Changes to a nanobody against archease

Target, archease from a Deltaproteobacteria bacterium: MADHSFEEHVGEVRLLVRAGTLAELFAESGRALAELMTDAAGAPTGATEHVVVRARDREALLVEWINELVYRSETRKKVYTEFDVERVDDHELSVAAHGVDATDLRTAVKAATFHDLRIDEGPEGFRASVVLDV

Starting nanobody: QVKLQQSGGGLVQPGGSLRLSCAASESGVLIPRGGWYRQAPGNQRELVATINLGGNAKYADSVKGRFTISRDNAKNTVYLQMNNLEPGDTAVYYCNLKIYPGGEPGVDYWGQGTQVTVSS

The site combined the target's N-terminal strands, a helix end and loop spanning Glu35 to Asp39, and the loop from Asp104 to Ala108. The nanobody's CDR1 and CDR3 lay against the strands and target Glu35, while CDR2 reached target Met37 and the latter loop. Numbering is sequential along each chain, with no antibody scheme. All structures and binding outcomes were computed, not measured.

1. The first variant was Asn52→Thr + Leu53→Phe, in CDR2. Asn52 had hydrogen-bonded to the backbone of target Met37, and Leu53 had rested on target Ala108. The pair outperformed the start in silico and was carried forward. Thr52 lay against target Thr38, while Phe53 reached target Leu36, Ala108 and Val134. The larger ring probably covered this hydrophobic patch better, though neither change was tested alone.

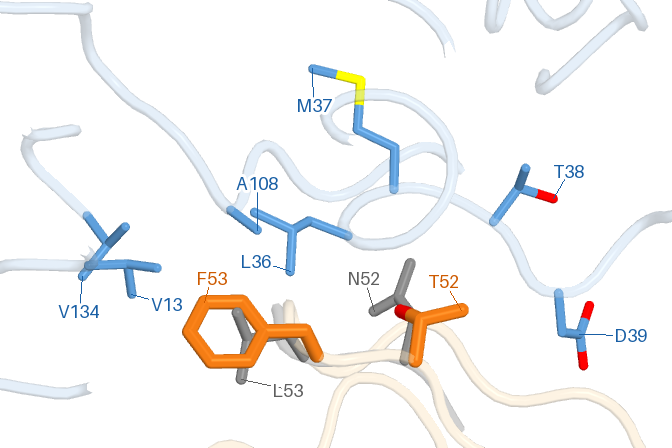
Asn52→Thr + Leu53→Phe near target Leu36, Thr38, Ala108 and Val134, with old side chains gray, new ones orange and target residues blue. Dashes in these pictures mark polar contacts in a single prediction; the text follows the consensus of the predictions, so the two can differ.

2. Gly54→Tyr + Pro105→Ser altered CDR2 and CDR3. Gly54 had grazed target Leu36, Arg106 and Ala108, and Pro105 had grazed target Ser5. This variant was far less likely to bind, by the model, which could not place it reliably. Tyrosine may have been too bulky, but there were no contacts to judge by.

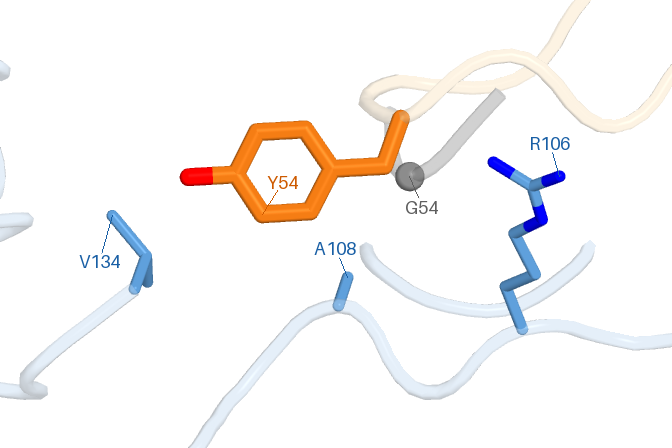
Gly54→Tyr beside target Arg106, Ala108 and Val134.

3. Gly54→Trp + Tyr100→His replaced the same glycine and a CDR3 tyrosine that lay along target His4, Ser5, Phe6 and Glu35, hydrogen-bonding to His4 and Glu35. It scored far below the best design so far. Trp54 touched a broad surface, including target Leu36, Val109 and Val134, but His100 lost target His4, and the binder's Gly103 lost its backbone bond to target Phe6. Extra bulk in CDR2, a smaller ring in CDR3, or both could have spoiled the fit.

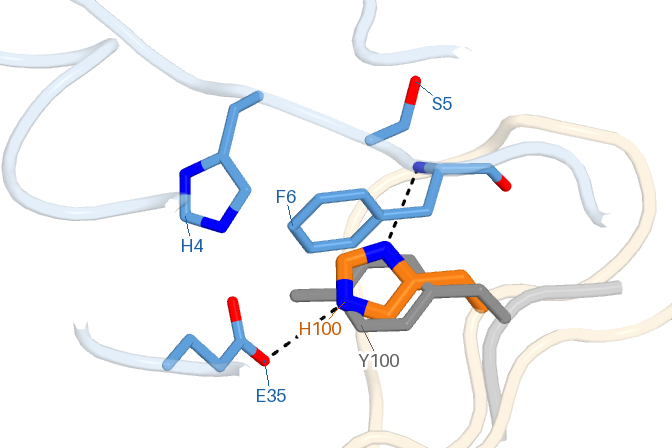
Tyr100→His beside target His4, Ser5, Phe6 and Glu35.

4. Gly54→Ala + Pro101→Lys added a methyl group at the lightly engaged glycine and replaced a CDR3 proline with no stable target contact. The result was computed to be highly favorable and became the best design so far. Ala54 made a backbone hydrogen bond with target Leu36 and nestled against target Met37, Arg106 and Thr107. The binder's Thr52 and Asn56 both gained bonds to the target Met37 backbone. Lys101 only brushed target Phe6, so a better-seated CDR2 seemed the likelier explanation.

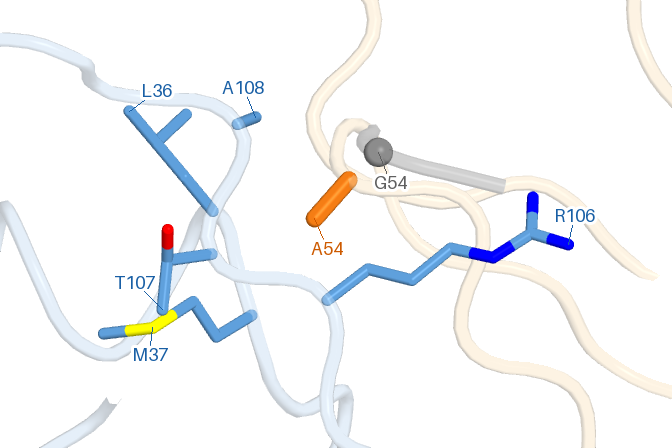
Gly54→Ala among target Leu36, Met37, Arg106, Thr107 and Ala108.

5. Next came Thr52→Asn + Glu104→Lys. Thr52 had bonded to the target Met37 backbone and packed against Met37 and Thr38, while Glu104, in CDR3, had skimmed target Ser5. The model predicted severe damage. Asn52 kept the hydrogen bond but leaned toward target Asp39, Phe53 lost target Val13 and Ala108, and Ala54 lost its bond to target Leu36. With Lys104 still peripheral, asparagine had probably displaced CDR2.

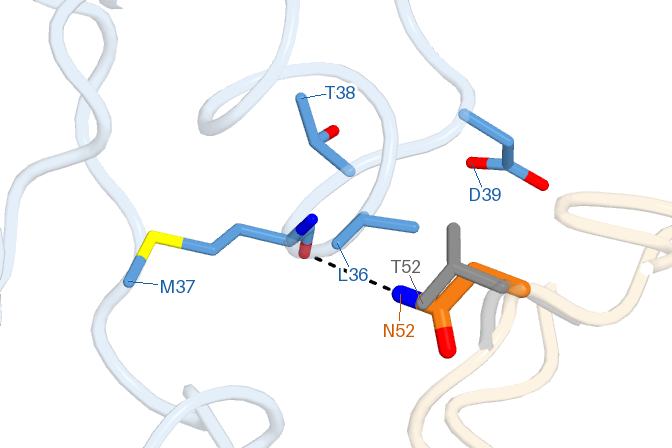
Thr52→Asn beside target Leu36, Met37, Thr38 and Asp39.

6. Gly28→Arg + Glu104→Arg changed two rim positions, one in CDR1 grazing target Glu8 and the other grazing target Ser5. The pair was predicted to be tolerated, with no clear gain, and was not kept. Neither arginine engaged the target closely, although Phe53 gained a backbone bond with target Leu36. That a positive charge was accepted at binder position 104 cast further suspicion on Asn52 in the previous variant.

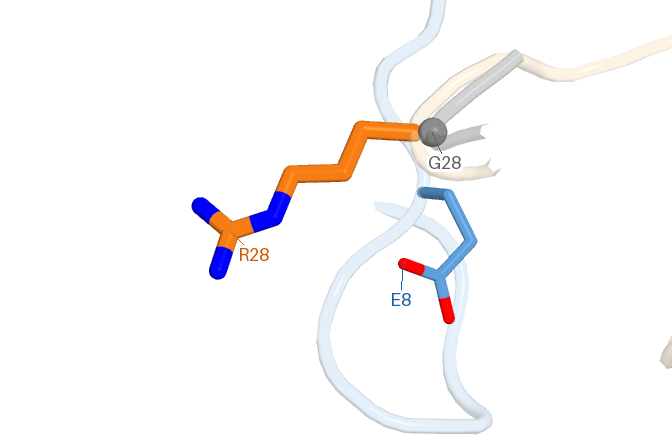
Gly28→Arg near target Glu8.

7. In Arg33→Tyr + Gly103→Asp, the CDR1 arginine had lain against target Asp39, and the CDR3 glycine had made backbone hydrogen bonds to target Ser5 and Glu7. The variant underperformed in silico. Tyr33 covered both target Glu35 and Asp39, but Asp103 kept only the Ser5 bond. Losing glycine's flexibility may have hurt, as may making the binder more negative against an acidic surface.

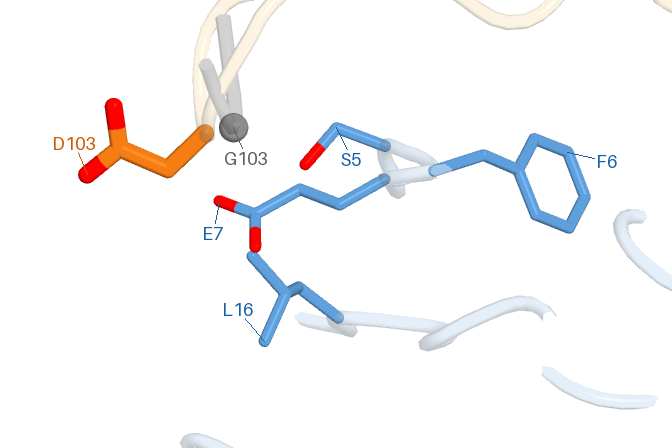
Gly103→Asp near target Ser5, Phe6, Glu7 and Leu16.

8. Thr52→Ser + Asn56→Tyr changed two CDR2 residues that bonded to the target Met37 backbone; Asn56 also bonded to the backbone of target Arg106 and packed against that residue. This was computed to be very unfavorable. Ser52 kept its bond but no longer packed against Met37. Tyr56 lost both bonds and lay on target Asp104, and Ala54 came away from target Arg106 and Thr107. The compact asparagine had apparently bridged two target segments in a way the ring could not, though losing threonine's methyl may also have mattered.

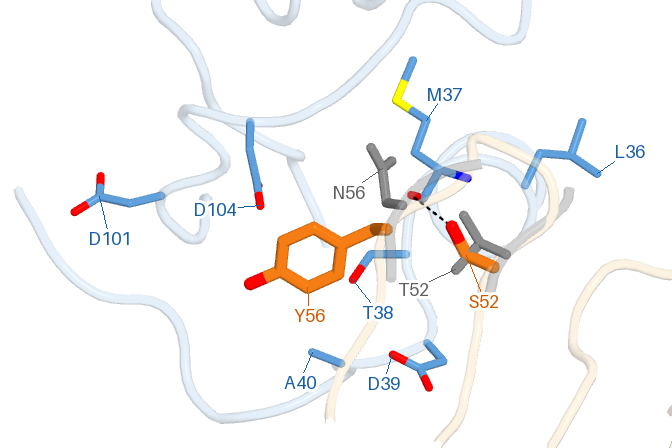
Thr52→Ser + Asn56→Tyr near target Met37, Thr38, Asp39 and Asp104.

9. Val29→Ser + Tyr100→Met replaced a CDR1 valine that just reached target Glu8 and the tyrosine spanning target His4 and Glu35. It scored below the best design so far. Ser29 stayed marginal, and Met100 still lay on target Ser5 and Phe6 but lost His4 and Glu35. Methionine supplies nonpolar surface without tyrosine's hydrogen-bonding hydroxyl, which probably explained the decline.

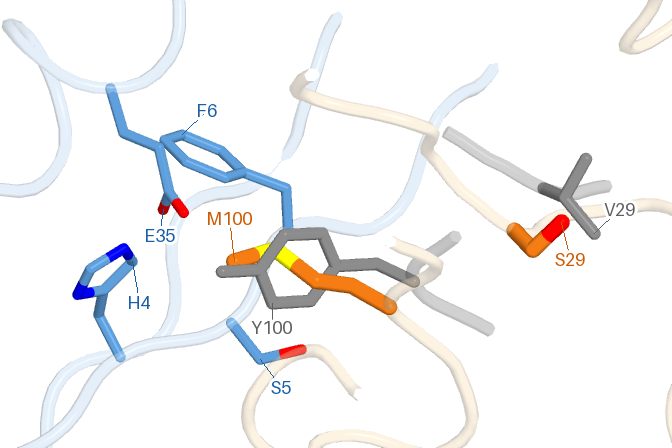
Tyr100→Met + Val29→Ser, with target His4, Ser5, Phe6 and Glu35.

10. With Thr52→Val + Phe53→Gly, the changes fell on the threonine bonded to target Met37 and the ring covering target Val13, Leu36, Ala108 and Val134. Binding became much less likely, by the model, and no dependable complex emerged. Removing a hydroxyl and a whole aromatic side chain together plausibly left CDR2 without an anchor.

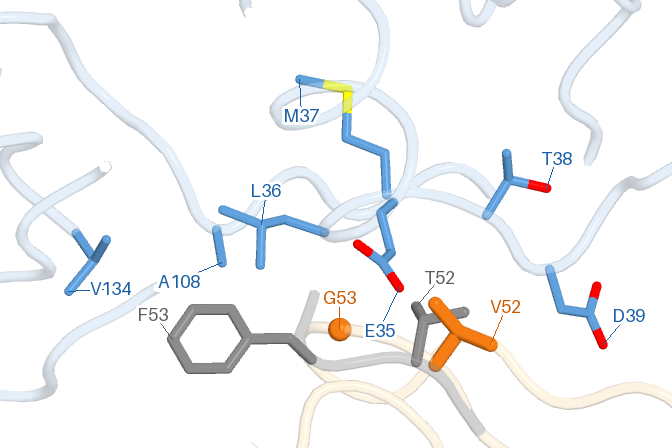
Thr52→Val + Phe53→Gly near target Leu36, Met37, Thr38, Ala108 and Val134.

11. Gly28→Arg + Arg33→His lay wholly in CDR1, where Gly28 had brushed target Glu8 and Arg33 had rested on target Asp39. The pair was predicted to be advantageous and became the best design so far. His33 hydrogen-bonded to the backbones of target Glu35 and Thr38 and packed against Glu35 and Asp39, while Thr52 and Phe53 gained bonds to the target Leu36 backbone. Arg28 stayed peripheral and had brought no evident gain in variant 6. The likelier contributor was therefore histidine, whose compact polar ring seemed to suit the helix end.

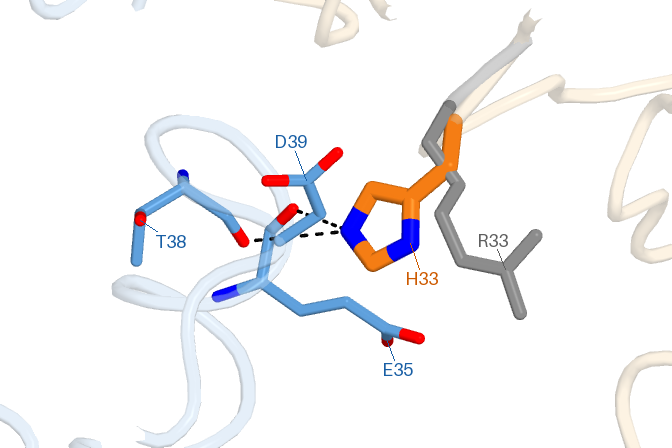
Arg33→His beside target Glu35, Thr38 and Asp39.

12. Leu30→Met + Phe53→Gln altered two hydrophobic residues that shared target Val13. Leu30, in CDR1, also touched target Phe6, and Phe53 covered target Leu36, Ala108 and Val134. The variant underperformed badly in silico, and its position on the target was uncertain. A polar amide would be a poor match for that nonpolar patch, although a cost from methionine could not be excluded.

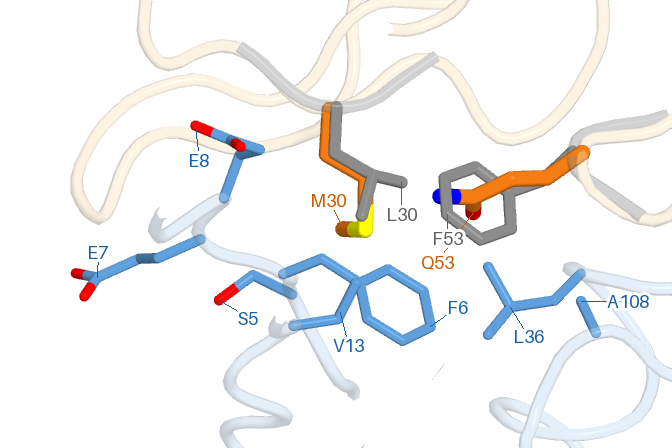
Leu30→Met + Phe53→Gln, laid onto the earlier design's pose, near target Phe6, Val13, Leu36 and Ala108.

13. Val29→Ile + Leu30→Thr changed the valine near target Glu8 and the leucine on target Phe6 and Val13. It was computed to be unfavorable. Ile29 remained at the edge. Thr30 kept Phe6 and bonded to the target Glu8 backbone but lost Val13, and Gly103 lost its bond to target Glu7. The new hydrogen bond apparently did not make up for leucine's hydrophobic reach.

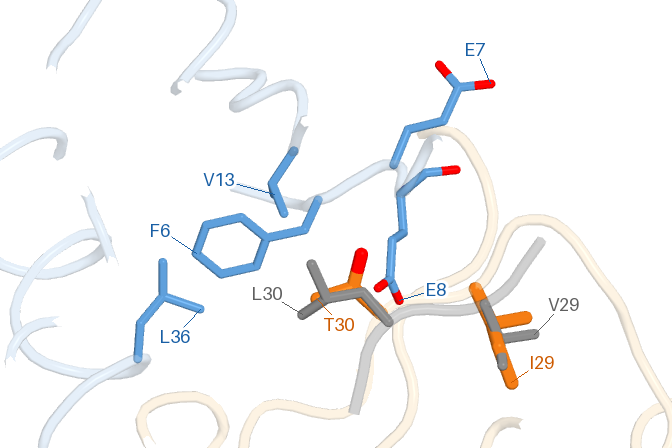
Leu30→Thr + Val29→Ile near target Phe6, Glu8 and Val13.

14. His33→Arg + Thr52→Asn restored two starting residues. His33 had bonded to the backbones of target Glu35 and Thr38, and Thr52 to those of target Leu36 and Met37. The variant scored far below the best design so far. Arg33 touched only target Asp39, and Asn52 kept the Met37 bond but not the Leu36 one. As in variant 5, Phe53 lost target Val13 and Ala108, suggesting again that asparagine disturbed its neighbor's packing.

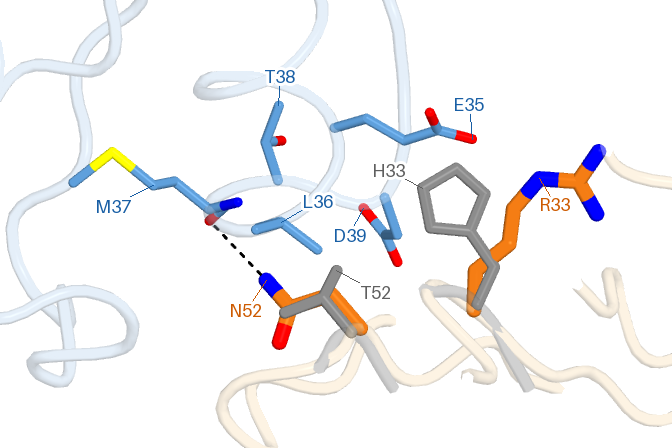
Thr52→Asn + His33→Arg beside target Glu35, Leu36, Met37, Thr38 and Asp39.

15. Arg28→Thr + Thr52→Asp replaced an arginine skimming target Glu8, His9 and Val10, along with the threonine bonded to target Leu36 and Met37. The pair was predicted to be highly damaging. Thr28 made no lasting contact. Asp52 lost both bonds and sat near target Asp39, and His33 lost its backbone bonds too. Repulsion between the aspartates was a likely cause, along with a carboxylate's inability to donate hydrogen bonds.

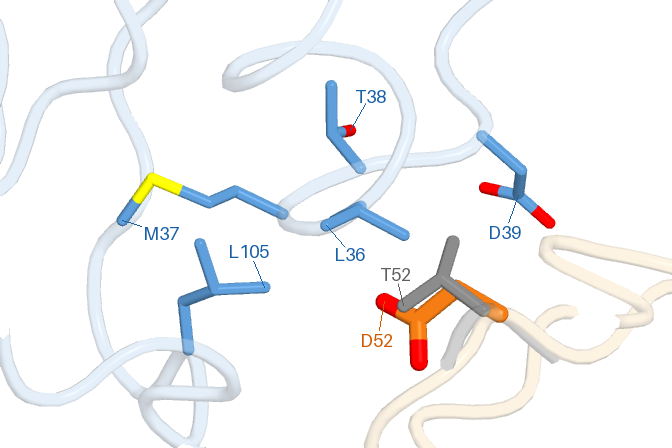
Thr52→Asp beside target Leu36, Met37, Thr38 and Asp39.

16. In Ala54→Glu + Asn56→Met, the alanine had been tucked against target Met37 and Arg106 to Ala108, and the asparagine had bridged the Met37 and Arg106 backbones. This variant was far less likely to bind, by the model. Glu54 reached target Leu105 and bonded to the target Ala108 backbone, but the bond with target Leu36 was gone. Met56 merely rested on target Asp104, and Thr52 lost both its bonds. The longer side chains had probably pushed CDR2 off the helix end.

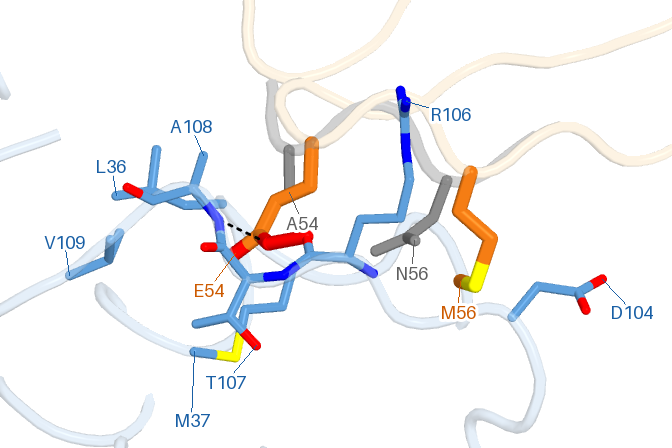
Ala54→Glu + Asn56→Met near target Leu36, Met37, Asp104, Arg106 and Ala108.

17. His33→Ser + Ala54→Gly shortened the histidine bonded to target Glu35 and Thr38 and the alanine bonded to target Leu36. The computed effect was strongly unfavorable. Both new residues made only glancing contact, and Thr52 and Phe53 lost their bonds to the target backbone. The smaller residues seemed unable to hold the loops in place.

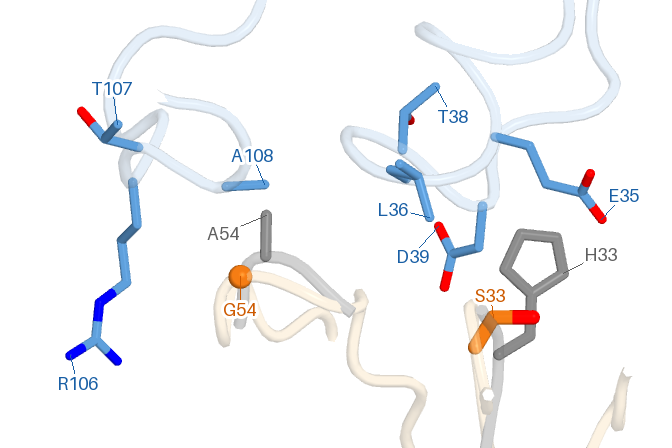
Ala54→Gly + His33→Ser near target Glu35, Leu36, Asp39, Arg106 and Ala108.

18. His33→Arg + Ala54→Gly returned the same two residues, both bonded to the backbone around the target's helix end, to their starting identities. It underperformed by a wide margin in silico. Arg33 scarcely reached target Asp39, Gly54 sat loosely, Thr52 lost both bonds and Phe53 lost target Val13. A long, charged side chain at position 33 did not rescue the glycine variant, consistent with His33 and Ala54 helping to seat their neighbors.

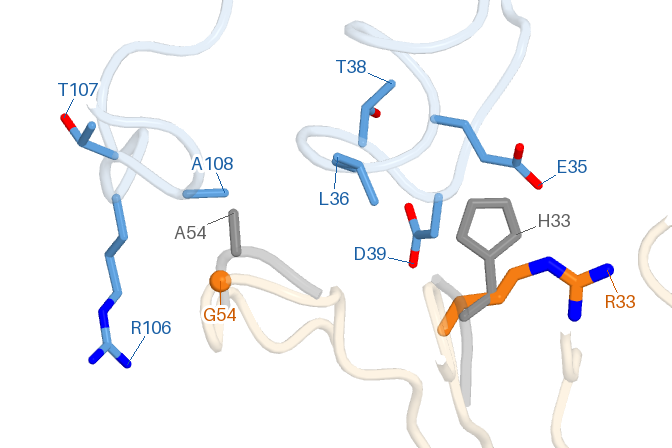
Ala54→Gly + His33→Arg near target Glu35, Leu36, Asp39, Arg106 and Ala108.

The best design overall was variant 11, carrying Gly28→Arg + Arg33→His + Asn52→Thr + Leu53→Phe + Ala in place of Gly54 + Pro101→Lys. It scored far above the start, with a confidently predicted interface.

Final nanobody: QVKLQQSGGGLVQPGGSLRLSCAASESRVLIPHGGWYRQAPGNQRELVATITFAGNAKYADSVKGRFTISRDNAKNTVYLQMNNLEPGDTAVYYCNLKIYKGGEPGVDYWGQGTQVTVSS

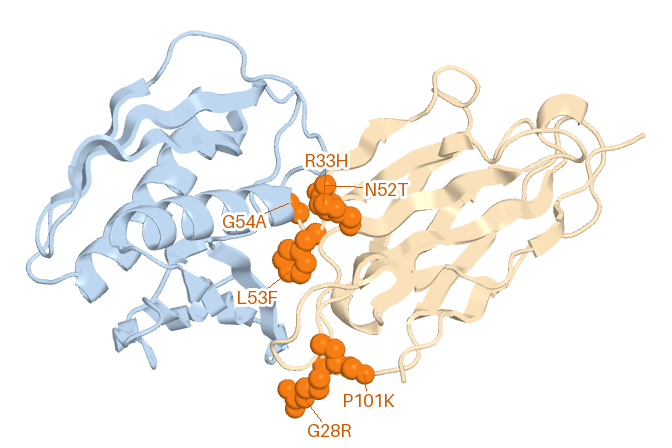
The whole final complex, with the target pale blue, the binder pale orange and side chains that differ from the start as orange spheres.

The predictions favored a binder that closely followed the target backbone from Glu35 to Thr38. That meant a compact polar ring at binder position 33 (His), a hydroxyl with a methyl at 52 (Thr), a small side chain at 54 (Ala), and a short amide at 56 (Asn) bridging to target Arg106. Beside this network, the model preferred Phe53 on target Val13, Leu36, Ala108 and Val134, and Leu30 on target Phe6 and Val13. In CDR3, Tyr100 linked target His4 and Glu35, and Gly103 bonded along the N-terminal strand. The binder's Lys98 paired with target Glu35, and its Lys58 and Thr50 with target Asp39, though these three were never varied. Binder positions 28, 29, 101 and 104 stayed peripheral.

Since changes always came in pairs, individual preferences remain inferences. The predictions argued against an acid or amide at binder position 52, glycine or a large side chain at 54, and bulky replacements at 56. They also disfavored stripping hydrophobic surface from 30 or 53 and giving up the tyrosine at 100.